Substitutions in a minibinder against a DUF3124 domain-containing protein

The target was a DUF3124 domain-containing protein from Oceanihabitans sediminis, or possibly one domain of it. The site addressed by the starting design, an 86-residue minibinder, combined aromatic and aliphatic side chains on strands with basic residues in loops. Every structure and binding outcome described here was computed, not measured.

Target sequence: MKKVFFILFSFLLVFACDDKTKQENLPSTNLQSVKLKKKLSDSLLTGSTYLSVYSQVYSTTEHKTNDLTATVSIRNLNKRDTVYVTKANYFDTKGDLVKSYIKEPIFVKPLQTIEIIIDEKDATGGTGAKFVFDWSAAKNVQAPYFEAIMVTTYGQQGLSFTTQGIPITE

Starting binder: DDDISYEFEKEDEFTDDDGNQVFLIRITQTKKGRPSIALAQVTRLKDDPNNFNIQLFPYDKKNPDLEDLAKGLALFLQQQFGFPLQ

Modelled complex:
Amino acid sequence: MKKVFFILFSFLLVFACDDKTKQENLPSTNLQSVKLKKKLSDSLLTGSTYLSVYSQVYSTTEHKTNDLTATVSIRNLNKRDTVYVTKANYFDTKGDLVKSYIKEPIFVKPLQTIEIIIDEKDATGGTGAKFVFDWSAAKNVQAPYFEAIMVTTYGQQGLSFTTQGIPITE
Amino acid sequence: DDDISYEFEKEDEFTDDDGNQVFLIRITQTKKGRPSIALAQVTRLKDDPNNFNIQLFPYDKKNPDLEDLAKGLALFLQQQFGFPLQ
């Protein structure tokens, strides 16, 4: 009996679970009865978005910077449709990869915001950092919206400002 | 080994504006010790609970593993949430 078997695993816990459920042959269950809808892959939009991020900003001279906390948000504008984010890569001023925050696909459910925090102490991005996001959505679904807010509380005064994602063409 | 295994996890669920129940399922396929991730949005129709729509990402109709993935997903949905099988 040659098998590629499904191993069903139903735990939903914080820890990794190594349990594998060996699946016997299903009784003559027709996969069509599950109504596995062929996704029209031709109707999926894919895209990449560039988002400026400042882990530092110049202040009084070209030799002086202030460190910032950056909160990066991935926002699904759709009321009904899920969008998918497949990569979130963070690059420094020189264009070198610092960290990959999303390496495997995630859902962003309707109206969900997903946040990535770059701590004030993390100055590795410098003054010209950025995220590049790769995403996918069904046809006629709005693309996800990407925003960063940079904040510092510095003496008795604060600084805050935002950047918005810009589509990468080609 | 040459075994293919699947892990299914309900990551979230919600009710859409039409009253359908939507399940967001993470699927981890391990093949020759190497994991890959697929995502399934499963919409169970309010007015016909024996009929549901599955949106799979990524989807490739030429993927030879698709039938086995669909069987495992269907069994997972049946066992965890009472979905019907035919």
């Amino acid at each position: 009996m040659k098998k590629v078997f499904f191993i069903l695993f139903s735990f939903l816990l914080v820890f990794a679970c190594d349990d594998k459920t060996k699946q016997e042959n299903l009784p003559s269950t027709n996969l069509q009865s599950v109504k596995l809808k062929k996704k029209l892959s031709d109707s999926l939009l894919t895209g990449s978005t560039y988002l400026s991020v400042y882990s530092q900003v110049y202040s009084t001279t070209e030799h002086k910077t202030n460190d910032l906390t950056a909160t990066v948000s991935i926002r699904n504008l759709n009321k009904r449709d899920t969008v998918y984010v497949t990569k979130a890569n963070y690059f420094d001023t020189k264009g070198d990869l610092v960290k990959s925050y999303i390496k495997e696909p995630i859902f962003v459910k309707p109206l969900q915001t997903i946040e990535i925090i770059i701590d004030e102490k993390d100055a590795t991005g410098g003054t010209g950092a950025k995220f590049v996001f790769d995403w996918s959505a069904a046809k006629n679904v709005q693309a996800p919206y990407f925003e960063a807010i940079m904040v510092t509380t510095y003496g008795q005064q604060g600084l805050s400002f935002t950047t918005q994602g810009i589509p990468i063409t080609e | 080994d040459d075994d293919i295994s699947y892990e299914f996890e309900k990551e979230d669920e919600f009710t859409d504006d039409d009253g359908n129940q939507v399940f967001l399922i993470r699927i981890t396929q391990t093949k020759k010790g190497r994991p890959s991730i697929a995502l399934a949005q499963v919409t169970r129709l309010k007015d016909d609970p024996n009929n549901f729509n599955i949106q799979l990402f990524p989807y490739d109709k030429k993927n030879p593993d698709l039938e086995d993935l669909a069987k495992g997903l269907a069994l997972f949905l049946q066992q965890q949430f009472g979905f019907p099988l035919q």

In the starting model, binder Leu39 lay against target Tyr84, Pro105, Ile106 and Phe107, while binder aspartates paired with target Arg80 and Lys109. Each mutant was made from and compared with the reference, the best design up to that point.

Changing binder glutamine 55 to lysine left predicted affinity about the same. The glutamine, on the fourth strand, had hydrogen-bonded to target Tyr84. The mutant could not be placed reliably, so the role of the lysine was unclear, and glutamine was kept.

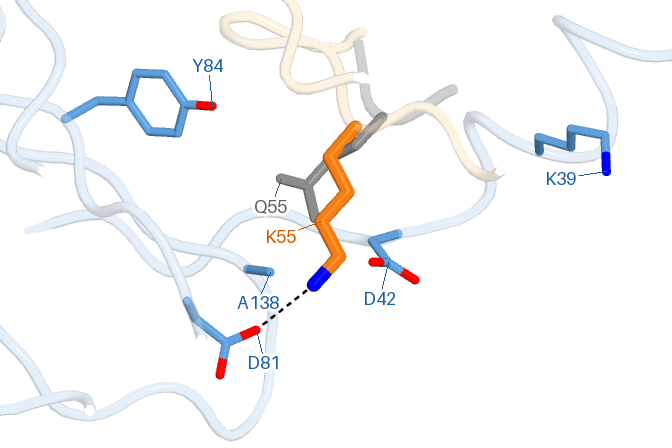
Glutamine 55 (gray) to lysine (orange), with target Lys39, Asp42, Asp81, Tyr84 and Ala138 in blue. Dashes in these pictures mark polar contacts in a single prediction; the text follows the consensus of the predictions, so the two can differ.

Predicted binding by the arginine 26 to leucine mutant trailed that of the reference. From the second strand, the arginine had donated a hydrogen bond to the backbone of target Pro105. A leucine side chain cannot do this, which may explain the decline, although the mutant's placement was uncertain.

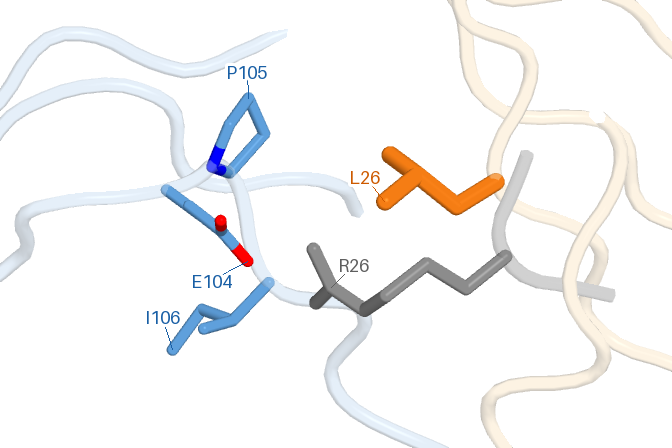
Arginine 26 to leucine, with target Glu104, Pro105 and Ile106.

Set against the reference, the alanine 40 to proline mutant was inferior in computed binding. The alanine, on the third strand, only grazed target Phe107. No dependable model of the mutant complex emerged, but proline lacks an amide hydrogen and may have distorted the strand carrying binder Leu39.

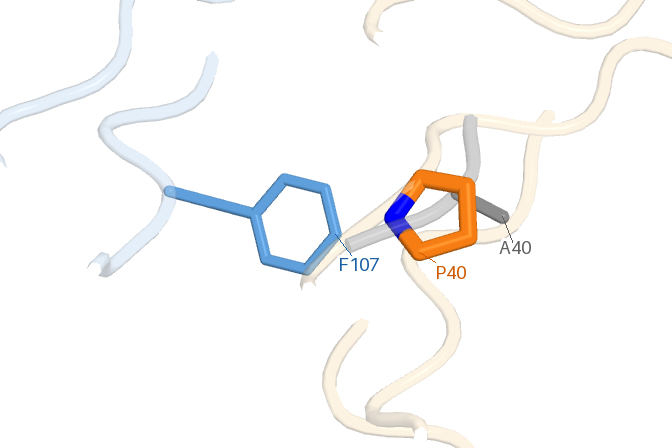
Alanine 40 to proline, overlaid on the earlier pose, with target Phe107.

When alanine 74 was changed to leucine, predicted binding improved. In the binder's helix, the alanine had touched target Val34, whereas the leucine reached Leu31 and Lys38, plausibly burying more nonpolar surface. The binder also shifted: its Glu11 met target Phe107, its Asn51 met Lys37, and its Phe52 formed a backbone hydrogen bond with Lys39, while its Gln86 lost a bond to Ser33. This mutant became the reference.

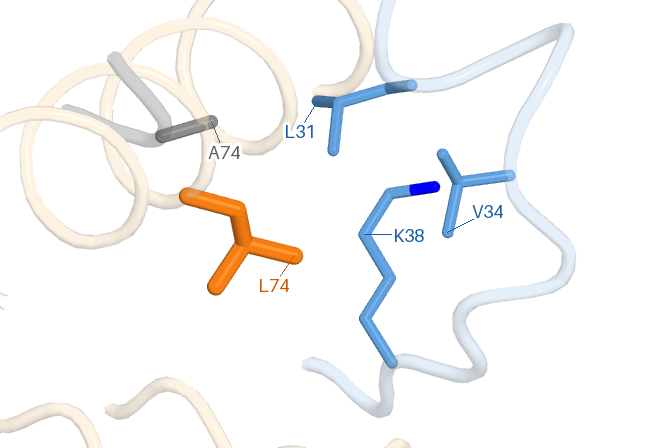
Alanine 74 to leucine, with target Leu31, Val34 and Lys38.

Shortening glutamate 9 to aspartate decreased predicted affinity. Neither residue made lasting contact with the target from this first-strand position. Elsewhere, despite some new contacts, binder Glu11, Asp12 and Phe57 lost their packing against target Phe107, Lys109 and Pro105, respectively. Aspartate suits strands poorly, so the effect may have been indirect.

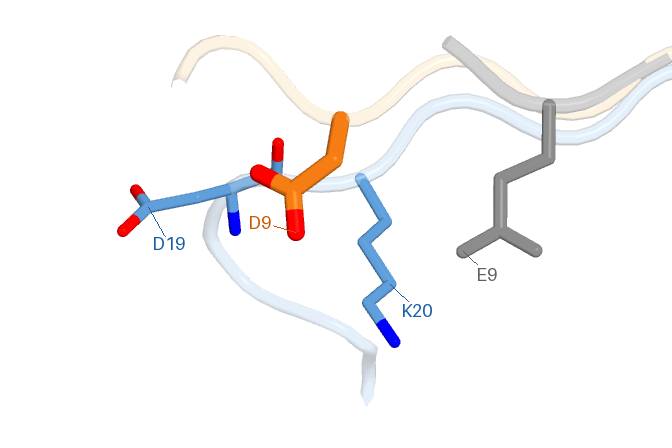
Glutamate 9 to aspartate, overlaid on the new pose, with target Asp19 and Lys20.

Modelled binding by the glutamine 41 to aspartate mutant surpassed that of the reference. Both side chains hydrogen-bonded from the third strand to target Thr82. The binder moved, and its Phe52 gave up backbone bonds to target Lys37 and Lys39, so the contacts did not explain the gain. Asp41 was carried forward with Leu74.

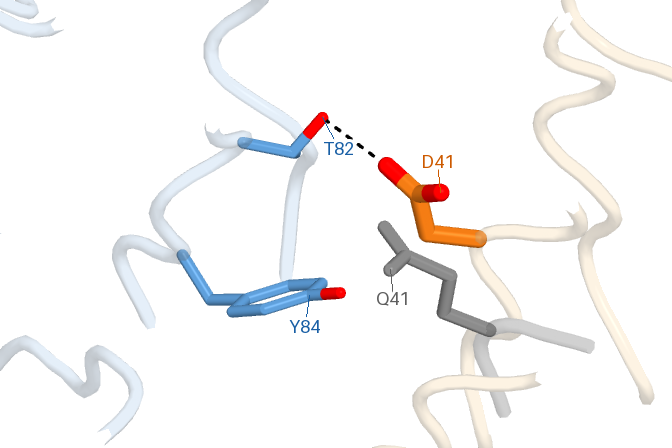
Glutamine 41 to aspartate, with target Thr82 and Tyr84.

Compared with this reference, the glutamine 55 to glycine mutant was predicted to bind less well. The glutamine had rested on target Leu44 and hydrogen-bonded to Tyr84, whereas glycine, in a shifted complex, merely brushed Ser41 and Tyr84. Since lysine had been tolerated earlier, the position probably needed a substantial side chain more than glutamine in particular.

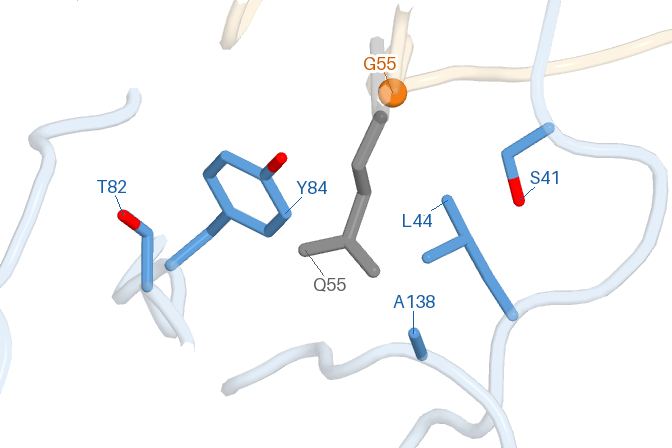
Glutamine 55 to glycine, with target Ser41, Leu44, Thr82, Tyr84 and Ala138.

The change of aspartate 2 to glycine was followed by weaker predicted binding. This loop residue near the binder's amino terminus had held target Lys2 through packing, a salt bridge and a backbone hydrogen bond. Glycine kept no stable contact and the binder moved, suggesting that the charge pair had been useful.

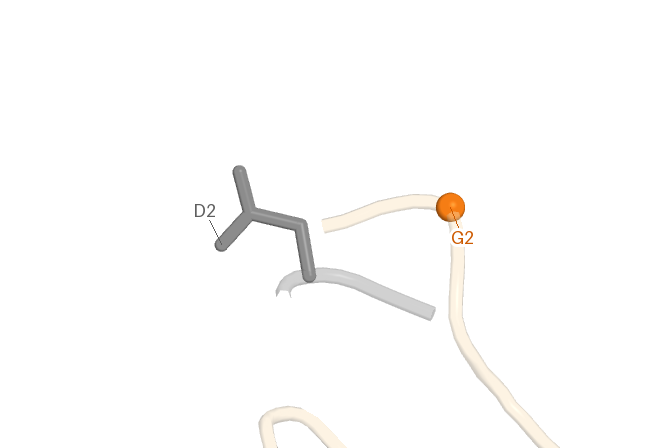
Aspartate 2 to glycine, with the earlier binder overlaid on the new pose.

Converting phenylalanine 57 to valine increased predicted affinity. The ring, on the fourth strand, had spread across target Leu44, Thr86, Pro105 and Ser136, while valine sat against Leu44 and Tyr84. As the binder resettled, its Asp41 switched its hydrogen bond from target Thr82 to Tyr84, and its Gln55 lost its own bond to that tyrosine. The smaller, strand-favoring valine may have allowed a better fit around Tyr84, and it joined the reference.

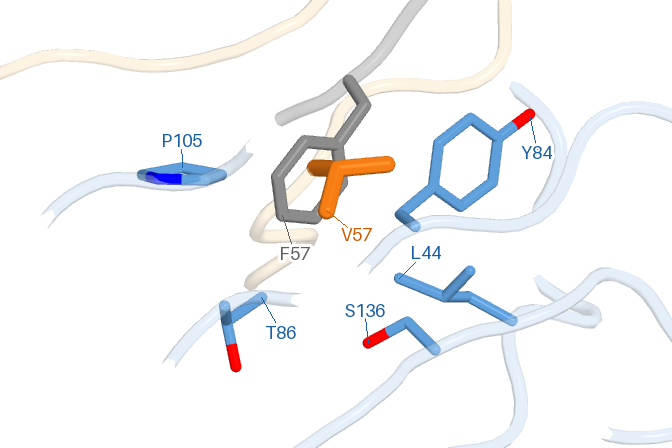
Phenylalanine 57 to valine, with target Leu44, Tyr84, Thr86, Pro105 and Ser136.

Computed binding by the tyrosine 59 to phenylalanine mutant fell far behind that of the reference. The tyrosine, in a binder loop, had lain against target Ser41, Asp42 and Leu44. Only its hydroxyl was removed, which suggested that this group mattered in partly polar surroundings. However, no hydrogen bond from it had been identified, and the mutant could not be positioned with confidence.

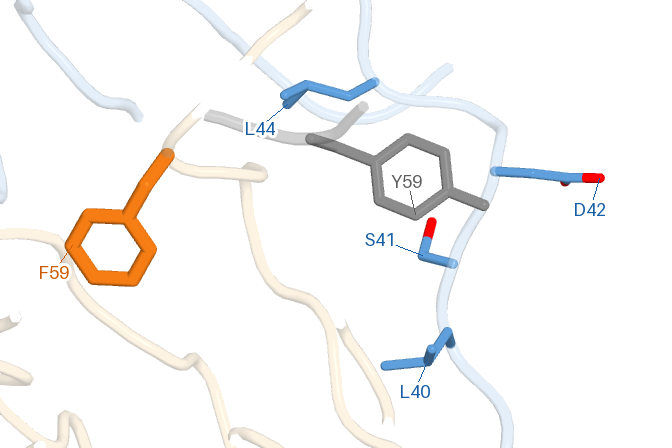
Tyrosine 59 to phenylalanine, overlaid on the earlier pose, with target Leu40, Ser41, Asp42 and Leu44.

Judged against the reference, the asparagine 51 to lysine mutant was far inferior in predicted binding. The asparagine had touched target Lys37 from a loop, but the lysine found no steady partner. The binder shifted, separating its Asn50, Ile54 and Tyr59 from target Leu36, Lys38 and Leu44, respectively. Repulsion from this lysine-rich stretch of the target was a likely cause.

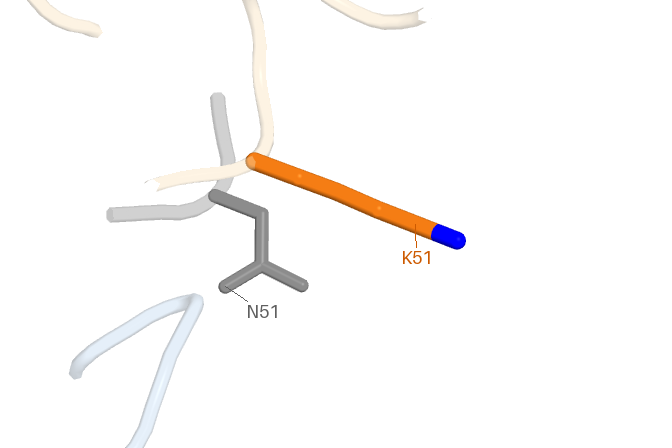
Asparagine 51 to lysine, with the earlier binder overlaid on the new pose.

Isoleucine 4 was changed to leucine, with no net effect on predicted binding. Neither isomer engaged the target consistently from the first strand. A shift took binder Leu75 and Gln78 away from target Leu31 at no apparent cost, and the reference was retained.

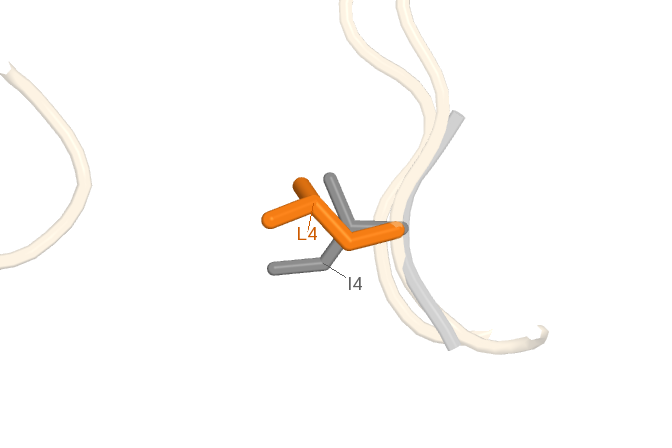
Isoleucine 4 to leucine, with the earlier binder overlaid on the new pose.

Introducing the asparagine 51 to aspartate substitution raised predicted affinity. The asparagine's contact with target Lys37 gave way to a glancing approach to Lys39. In the new arrangement, binder Phe52 leaned on target Lys39, Tyr59 reached target Leu40, and Glu67 hydrogen-bonded to target Ser33. Binder Arg26 lost a salt bridge to target Glu104, and binder Asn50 parted from Leu36 and Lys37. Given the opposite result with lysine, general attraction to the basic stretch seemed plausible even without a direct salt bridge. This mutant became the reference.

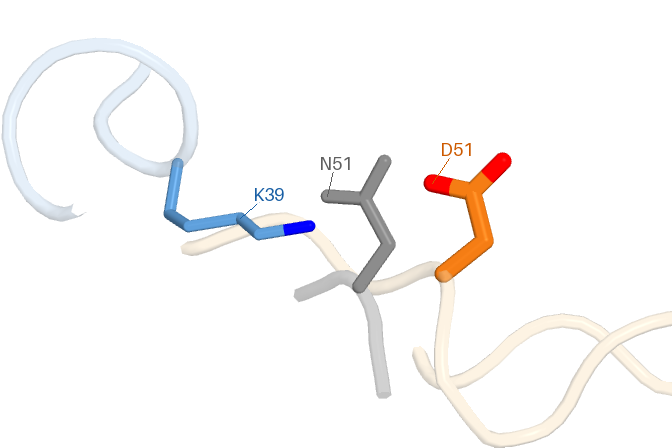
Asparagine 51 to aspartate, overlaid on the new pose, with target Lys39.

Predicted binding by the tyrosine 6 to phenylalanine mutant resembled that of the reference. There the first-strand tyrosine had no persistent contact, whereas phenylalanine met target Val4 and Phe6, and binder Lys71 reached target Leu26. The added contacts brought no clear benefit, and the substitution was not kept.

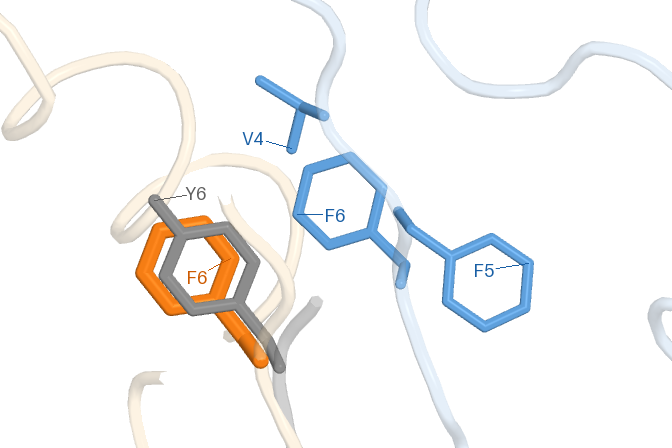
Tyrosine 6 to phenylalanine, overlaid on the new pose, with target Val4, Phe5 and Phe6.

Beside the reference, the alanine 40 to valine mutant was far poorer in modelled binding. Like alanine, valine scarcely reached target Phe107, but the binder moved. Its Leu39, Gln55 and Tyr59 came away from target Tyr84, Ser41 and Leu40, respectively, and renewed polar contacts by its Arg26 and Asp41 did not compensate. Together with the proline result, this suggested that the position tolerated little change in shape.

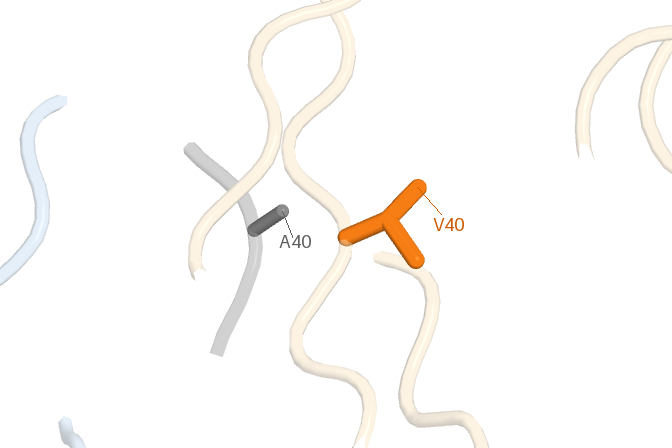
Alanine 40 to valine in close-up.

Aspartate 17 was lengthened to glutamate, and predicted binding stayed much the same. Both loop residues lay against target Arg80, and glutamate added a salt bridge. Perhaps an ion pair between flexible side chains was worth little here. Aspartate was retained.

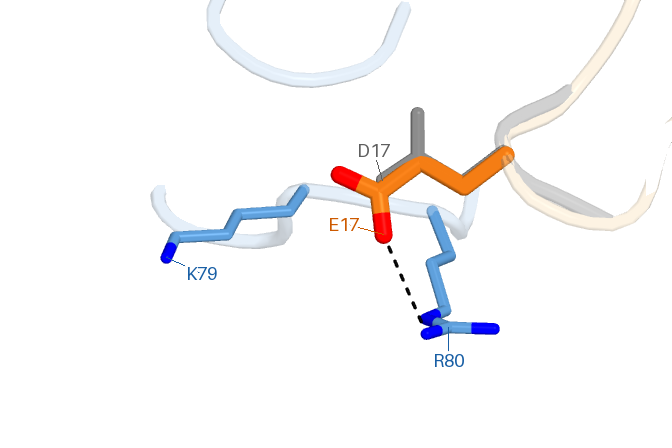
Aspartate 17 to glutamate, overlaid on the new pose, with target Lys79 and Arg80.

The best design overall combined glutamine 41 to aspartate, asparagine 51 to aspartate, phenylalanine 57 to valine and alanine 74 to leucine. It was predicted to bind far better than the starting design, and its interface was modelled with confidence.

Final binder: DDDISYEFEKEDEFTDDDGNQVFLIRITQTKKGRPSIALADVTRLKDDPNDFNIQLVPYDKKNPDLEDLAKGLLLFLQQQFGFPLQ

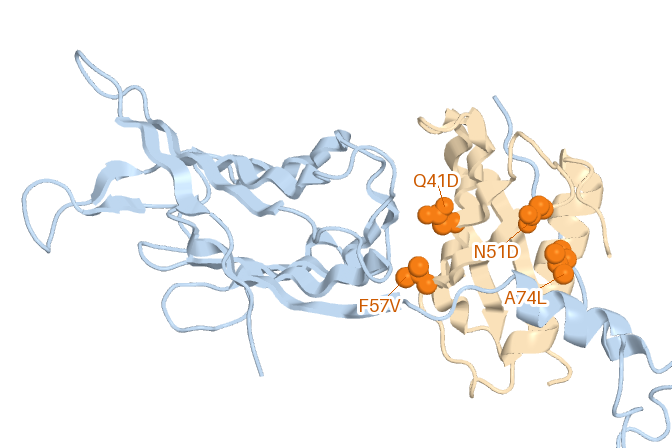
The final complex, with the target pale blue, the binder pale orange and the substituted side chains as orange spheres.

The predictions favored a binder that laid nonpolar strand residues on the target: Leu39 and Val57 around target Tyr84, Leu24 on Phe107, and Ile37 on Pro105. Binder Asp41 supplied a hydrogen bond to Tyr84, Ile54 paired its backbone with target Lys39 and Ser41, and Leu74 covered target Leu36. Acidic side chains suited the basic surroundings, with binder Asp12 at target Lys109, Asp18 at Arg80 and Asp51 near Lys39.

In the binder, the predictions also favored keeping alanine at 40, tyrosine at 59 and a long side chain at 55. The changes most to be avoided were valine at 40, lysine at 51 and phenylalanine at 59, followed by proline at 40, glycine at 2 or 55, aspartate at 9 and leucine at 26.